# Substitutions in a minibinder against a bacterial HU protein

The surface covered by the starting binder ran from the target's N-terminal helices, across strands bearing exposed phenylalanines, to its C-terminal helix, with lysines along the edge. The target was a bacterial DNA-binding protein of the HU family, and the binder had three helices and 83 residues.

Target sequence: MNKAELVSAIAAASGLTKADSKRALDATVKSITDALSKGDKVSLVGFGTFSVVERAARTGVNPATKKPIKIPAKKVAKFKAGSDLAEAVK

Starting binder: SSSTPKEVNKIFAKIYAGLAKKLPPEVKKKVLSSALKGINEAQDKAENSDDDDDDDDELIKQTEAILIPFFAPFIKAIKKAKS

All structures and binding outcomes here were predicted by computer, and none was measured. Each trial placed substitutions in the template, meaning the best binder so far.

## Trial 1: N9L, K22F, E58D, T63L

Binder Asn9 hydrogen-bonded to the target backbone at Ser43 and Val45. Lys22 touched target Ala13, Glu58 formed a salt bridge with target Lys74, and Thr63 lay against target Val29 and Ile32.

Following these substitutions, the target was predicted to be bound less well than by the template. No reliable pose emerged. Leucine cannot make asparagine's side-chain hydrogen bonds, which was one possible cause.

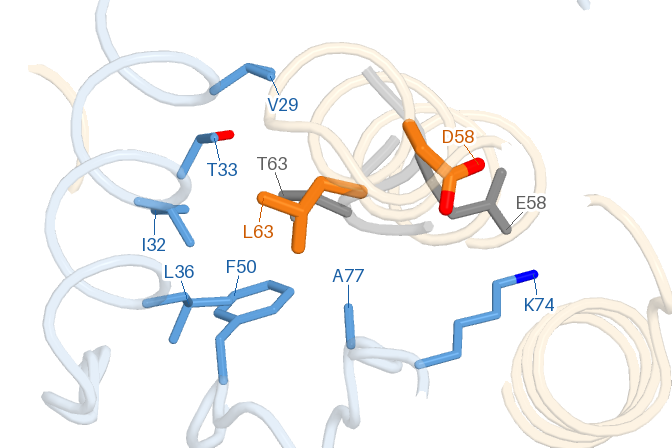
T63L and E58D near target Val29, Ile32 and Lys74, with old side chains gray, new ones orange and target residues blue. Each close-up shows one of several predicted models, with close polar atoms joined by dashes; only those that persist from model to model count as bonds in the text.

## Trial 2: T4N, I15E, E64Y, I75W

Binder Thr4 touched target Ser31, and Ile15 touched target Ile10. Glu64 paired with target Lys3, while Ile75 rested on target Met1, Leu6 and Ala9.

The predicted consequence was much weaker binding, with no dependable placement. A charge in a hydrophobic patch, a lost salt bridge or tryptophan's bulk could each have contributed.

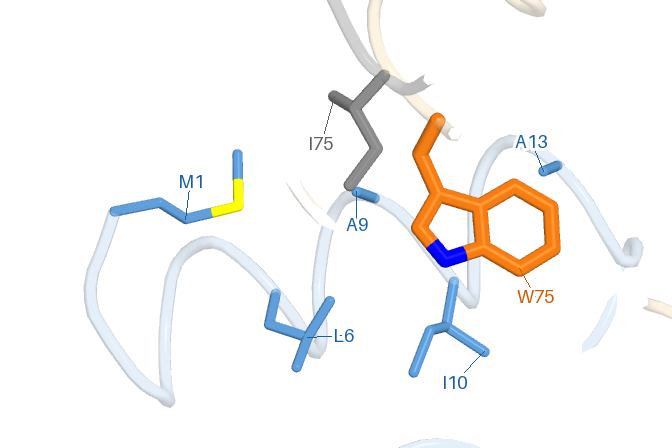
I75W beside target Met1, Leu6 and Ala9.

## Trial 3: Q43Y, D50E

Binder Gln43 lay against target Lys78 and Phe79, hydrogen-bonding to the latter's backbone. Asp50, in a binder loop, grazed target Arg58.

Binding-wise, the variant was predicted to be impaired. Its pose was uncertain, but losing the glutamine's hydrogen bond seemed likelier to matter than lengthening a peripheral acid.

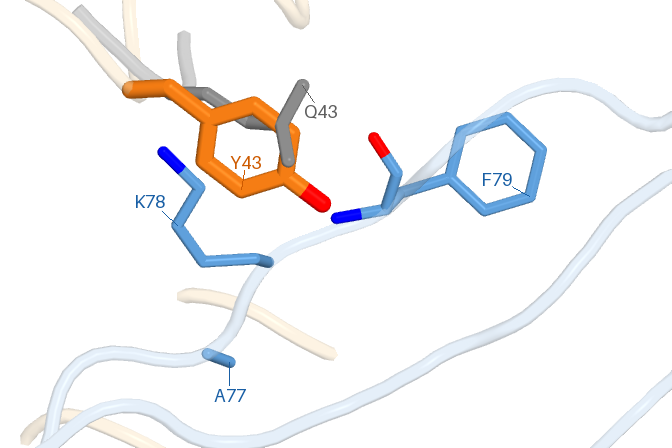
Q43Y near target Lys78 and Phe79, with the variant laid onto the earlier design's pose.

## Trial 4: D52G, L67I

Binder loop residue Asp52 touched target Pro72, and Leu67 in the third helix met target Phe50.

After these substitutions, predicted binding was about the same, and the template stayed. Gly52 only skimmed target Lys74, while Ile67 kept target Phe50 and added Val29. The isomer apparently preserved the hydrophobic packing.

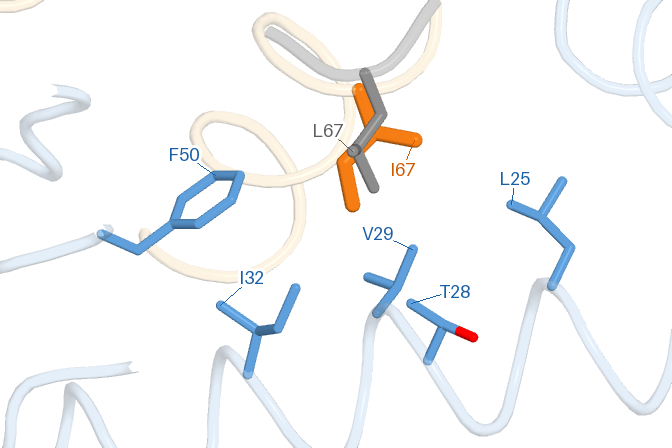
L67I beside target Val29 and Phe50.

## Trial 5: V8A, E58R

Binder Val8, in the first helix, pressed on target Ser31, Ile32 and Leu44. Glu58 held its salt bridge to target Lys74.

The computed effect was better binding, and both substitutions entered the template. Ala8 met target Thr28. Arg58 hydrogen-bonded to the backbone of target Lys75, despite lying near the like-charged Lys74. The smaller alanine may have let its helix settle, or the new hydrogen bond may have outweighed repulsion; neither substitution was tested alone.

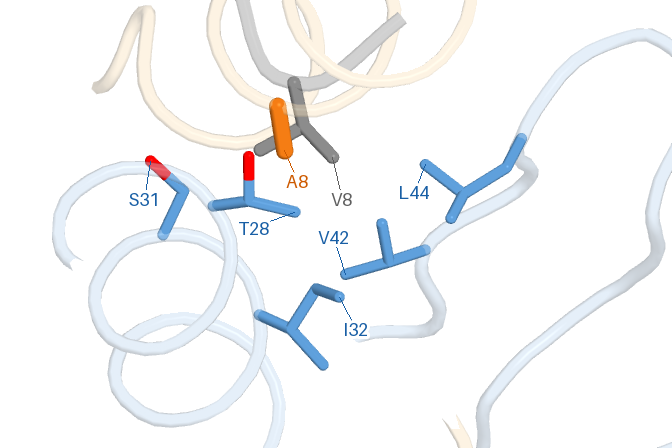
V8A among target Thr28, Ser31, Ile32 and Leu44.

## Trial 6: D50Q, E64R

Binder Asp50 brushed target Arg55, Ile71 and Lys74. Glu64 paired with target Lys3 and touched Val29.

In predicted binding, this variant was impaired. Gln50 barely reached target Lys74, and Arg64 made no lasting contact. Reversing the charge opposite a lysine was the likely cost, although removing the loop's acid could also have mattered.

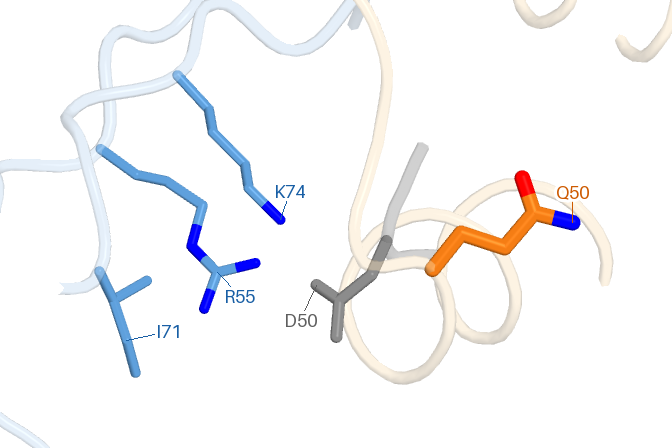
D50Q near target Arg55, Ile71 and Lys74.

## Trial 7: I15V, T63L

Binder Ile15 lightly touched target Ile10 and Ala24, while Thr63 sat against target Val29, Ile32 and Thr33.

Following this pair, the target was expected to be bound less well. Val15 packed against target Ile10, and Leu63 traded target Val29 for Phe50. Backbone hydrogen bonds to target Ala13 and Lys75 disappeared elsewhere, suggesting that the repacking displaced the binder.

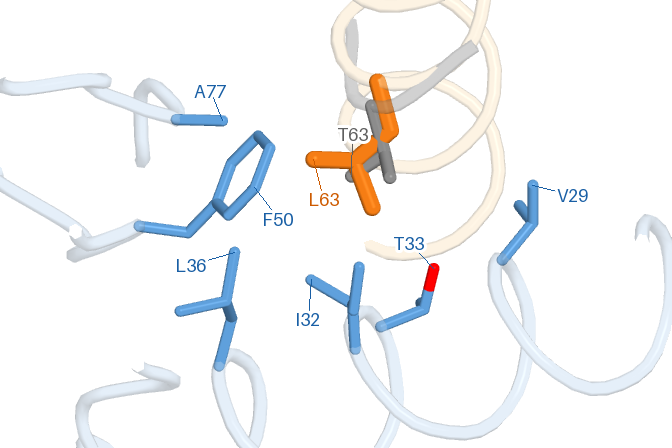
T63L among target Val29, Ile32, Thr33 and Phe50.

## Trial 8: L19H, L36F, F70H, F71L

Binder Leu19 grazed target Ala13, and Leu36 met target Ala81. Phe70 and Phe71 lay on target Phe47 and Leu6, respectively.

The modelled result was a large loss of binding, without a credible pose. Polar histidines and reshaped side chains probably fitted this hydrophobic surface poorly.

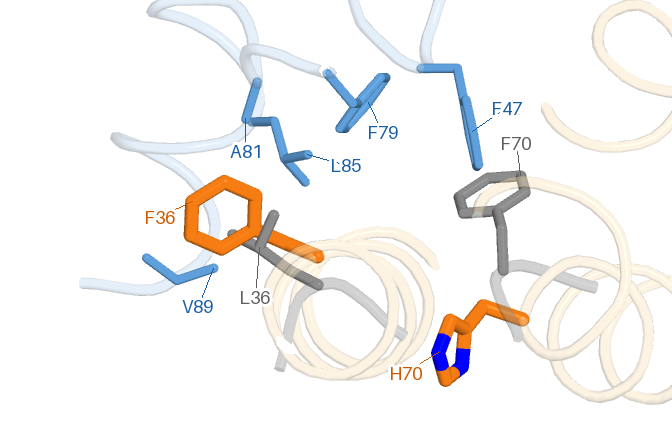
L36F and F70H near target Phe47, Phe79 and Ala81.

## Trial 9: Q43L, D51P, I68L, A72L

Binder Gln43 still bonded to the backbone of target Phe79, and Asp51 skimmed target Lys74. Ile68 touched target Lys3 and Leu6, and Ala72 touched target Met1.

Binding-wise, the prediction was worse. Leu43 touched target Phe79 without the hydrogen bond, Pro51 had no stable contact, Leu68 retained only target Leu6, and Leu72 stayed on target Met1. As in trial 3, the missing glutamine amide was a plausible cause.

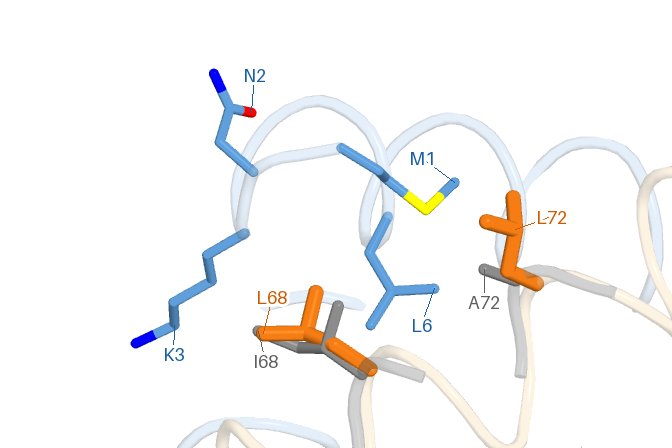
I68L and A72L beside target Met1, Lys3 and Leu6.

## Trial 10: N9L, F12G

Binder Asn9 bonded to the backbone of target Val45, and Phe12 rested on target Leu44 and Phe47.

With these substitutions, the target was predicted to be bound far less well, and no pose was trustworthy. Glycine probably left a cavity and loosened the helix, while leucine removed a polar anchor.

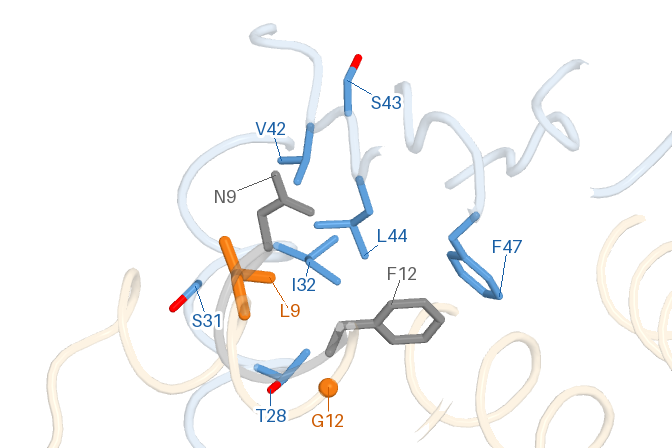
N9L and F12G near target Ser43, Leu44 and Phe47.

## Trial 11: Q62S, F70R

Binder Gln62 lay along target Val76 and Ala77, bonding to the latter's backbone. Phe70 met target Phe47.

The consequence for computed binding was a steep decline, with the placement unresolved. Serine was probably too short to reach the strand, and arginine brought charge to a hydrophobic contact.

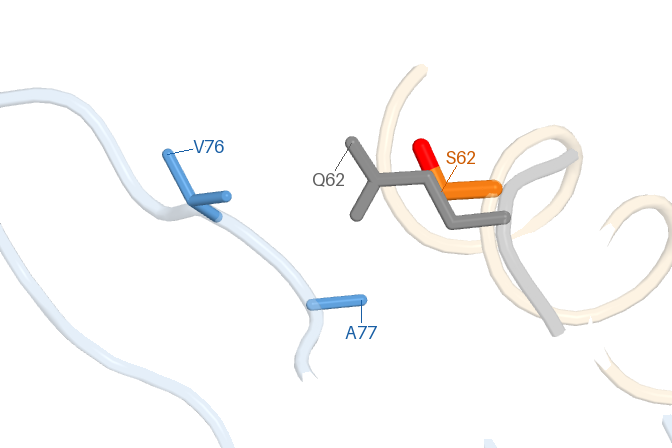
Q62S beside target Val76 and Ala77.

## Trial 12: E7H, D50E, D56Y, T63W

Binder Glu7, Asp50 and Asp56 made glancing contacts, including target Ser31, Arg55 and Ser37, respectively. Thr63 sat against target Val29, Ile32 and Thr33.

For predicted binding, the variant was severely impaired and lacked a convincing pose. Tryptophan may have overfilled position 63, where leucine had also accompanied losses.

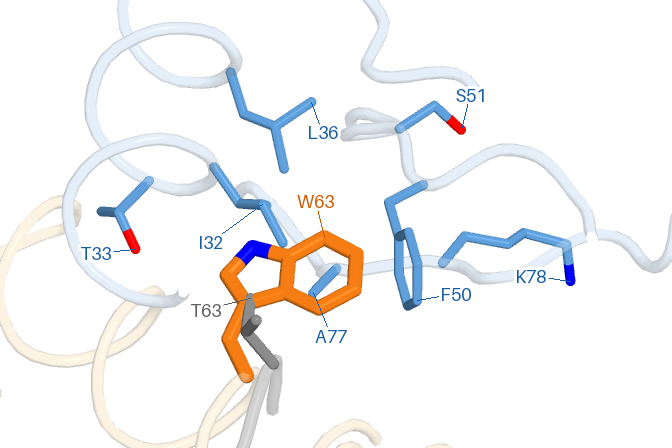
T63W among target Ile32, Thr33, Leu36 and Phe50.

## Trial 13: P5E, I11D, S49A, Q62Y

Binder Pro5 grazed target Ala35, and Ile11 touched target Ala24. The Ser49 backbone bonded to target Arg55 and Lys74, and Gln62 to the backbone of target Ala77.

Following these substitutions, the target was predicted to be bound far better, and all were carried forward. Glu5 touched target Val42 and bonded to the Ser43 backbone. Asp11 met target Ala24, Ala27 and Thr28, while Ala49 lost steady contact. Tyr62 packed against target Phe50, Ala77, Lys78 and Phe79, bonding to the Phe79 backbone. A ring with a hydroxyl plausibly suited this aromatic patch beside a strand, but the credit could not be divided.

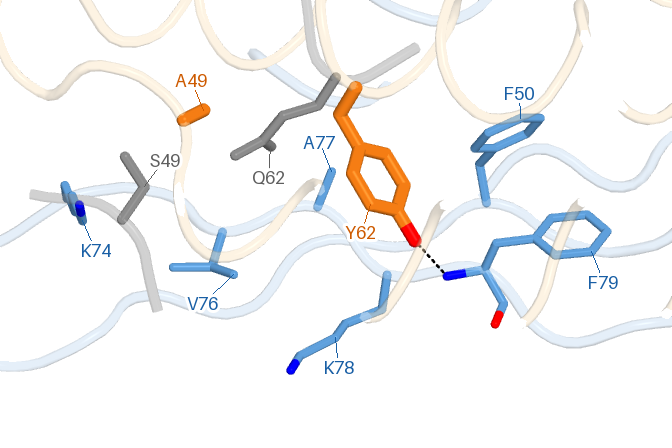
Q62Y and S49A near target Phe50, Lys74, Ala77 and Phe79.

## Trial 14: S33G, D56M

Binder Ser33, in the second helix, touched target Val89, and Asp56 brushed target Ser37.

The predicted effect was improved binding, and the pair joined the template. Gly33 only skimmed target Ala88 and Val89, as Met56 did target Thr33, Asp34 and Ser37. Such light contacts did not explain the gain.

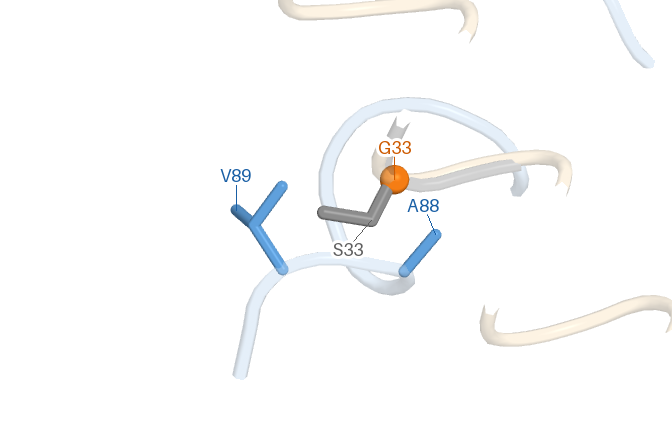
S33G beside target Ala88 and Val89.

## Trial 15: Y16F, L59I

Binder Tyr16 grazed target Val45 and Gly46. Leu59 nestled among target Thr33, Leu36, Ser37 and Ala77.

Binding-wise, the variant was computed to be much worse. Phe16 had no persistent contact, and Ile59 kept only target Thr33 and Leu36. Isoleucine's branching may have limited its reach, or tyrosine's hydroxyl mattered more than its contacts suggested.

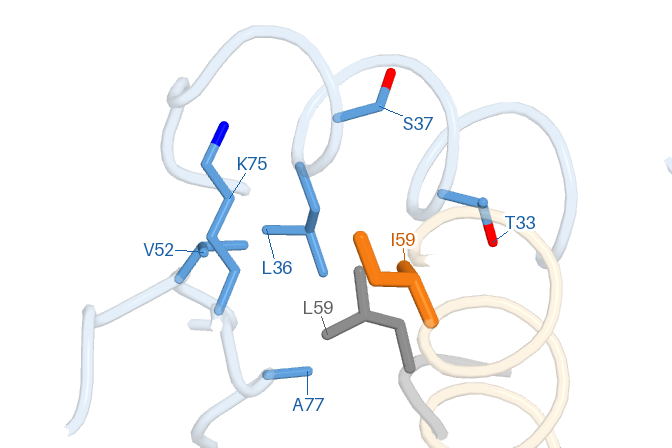
L59I among target Thr33, Leu36, Ser37 and Ala77.

## Trial 16: E5D, F12I, Y16M, I60N

Binder Glu5 bonded to the backbone of target Ser43, and Phe12 covered target Thr28, Leu44 and Phe47. Tyr16 skimmed target Val45 and Gly46, and Ile60 met target Thr33.

After these substitutions, the target was expected to be bound much less well. Asp5 merely brushed target Ser31, Ile12 kept only target Thr28, Met16 lost contact, and Asn60 stayed on target Thr33. Binder Asn9 also lost its hydrogen bonds, suggesting that the first helix had slipped from the strand.

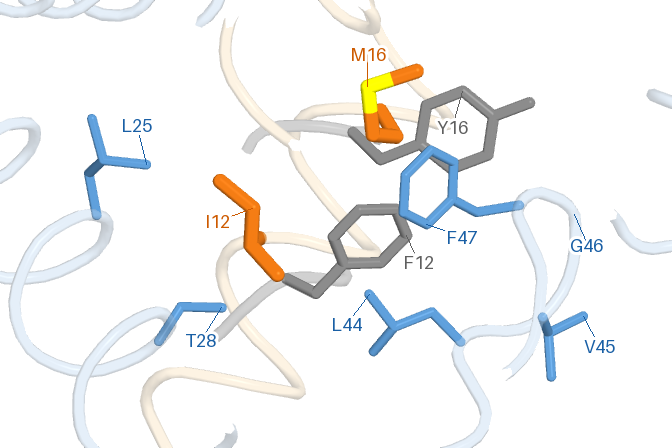
F12I and Y16M near target Thr28, Leu44, Val45 and Phe47.

## Trial 17: T4N, M56Y

Binder Thr4 touched target Ser31 and Ala35, while Met56 grazed target Thr33, Asp34 and Ser37.

The modelled outcome was that binding held, so the template stayed. Asn4 kept only target Ala35. Tyr56 packed against target Thr33 and Ser37 and hydrogen-bonded to Asp34, but binder Leu59 lost target Thr33. Gains and losses perhaps cancelled.

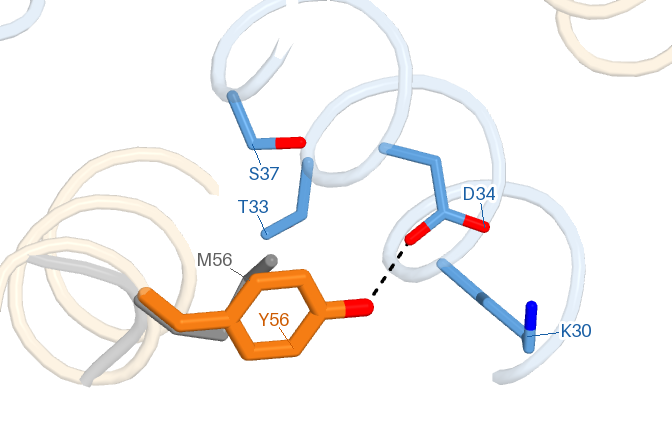
M56Y beside target Thr33, Asp34 and Ser37.

## The final design

The best design came from trial 14 and carried P5E, V8A, I11D, S33G, S49A, D56M, E58R and Q62Y. It was predicted to bind far better than the start, with a confidently modelled interface.

Final binder: SSSTEKEANKDFAKIYAGLAKKLPPEVKKKVLGSALKGINEAQDKAENADDDDDDMDRLIKYTEAILIPFFAPFIKAIKKAKS

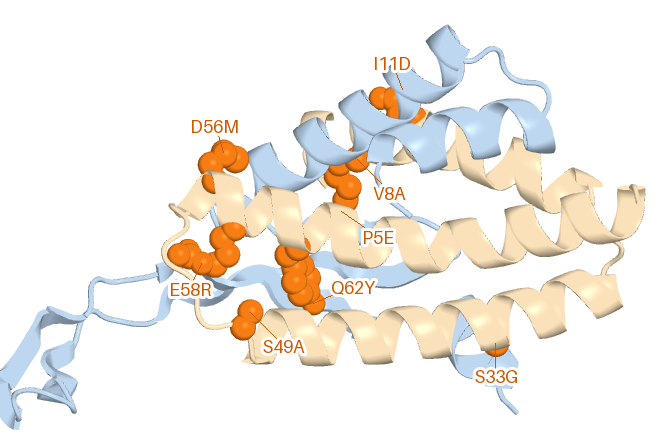
The final complex, with the target pale blue, the binder pale orange and side chains differing from the start as orange spheres.

## What the target wants

The predictions favored hydrophobic cover for target Leu44, Phe47, Phe50 and Phe79, supplied by binder Phe12, Ile39, Tyr62, Ile66, Leu67 and Phe70. Binder Ile15, Phe71 and Ile75 extended that cover to target Leu6 and Ile10. The favored designs also kept Leu59, Tyr16 and a compact Thr63.

Around this core, they favored polar side chains able to reach the target's strand backbone, at binder Glu5, Asn9, Gln43, Arg58 and Tyr62, and an acid at position 64 facing target Lys3.

They disfavored variants that shrank Phe12, put polar groups at position 70, enlarged Thr63 or removed the amides of Asn9 and Gln43. Because every trial combined substitutions, these preferences remained inferences.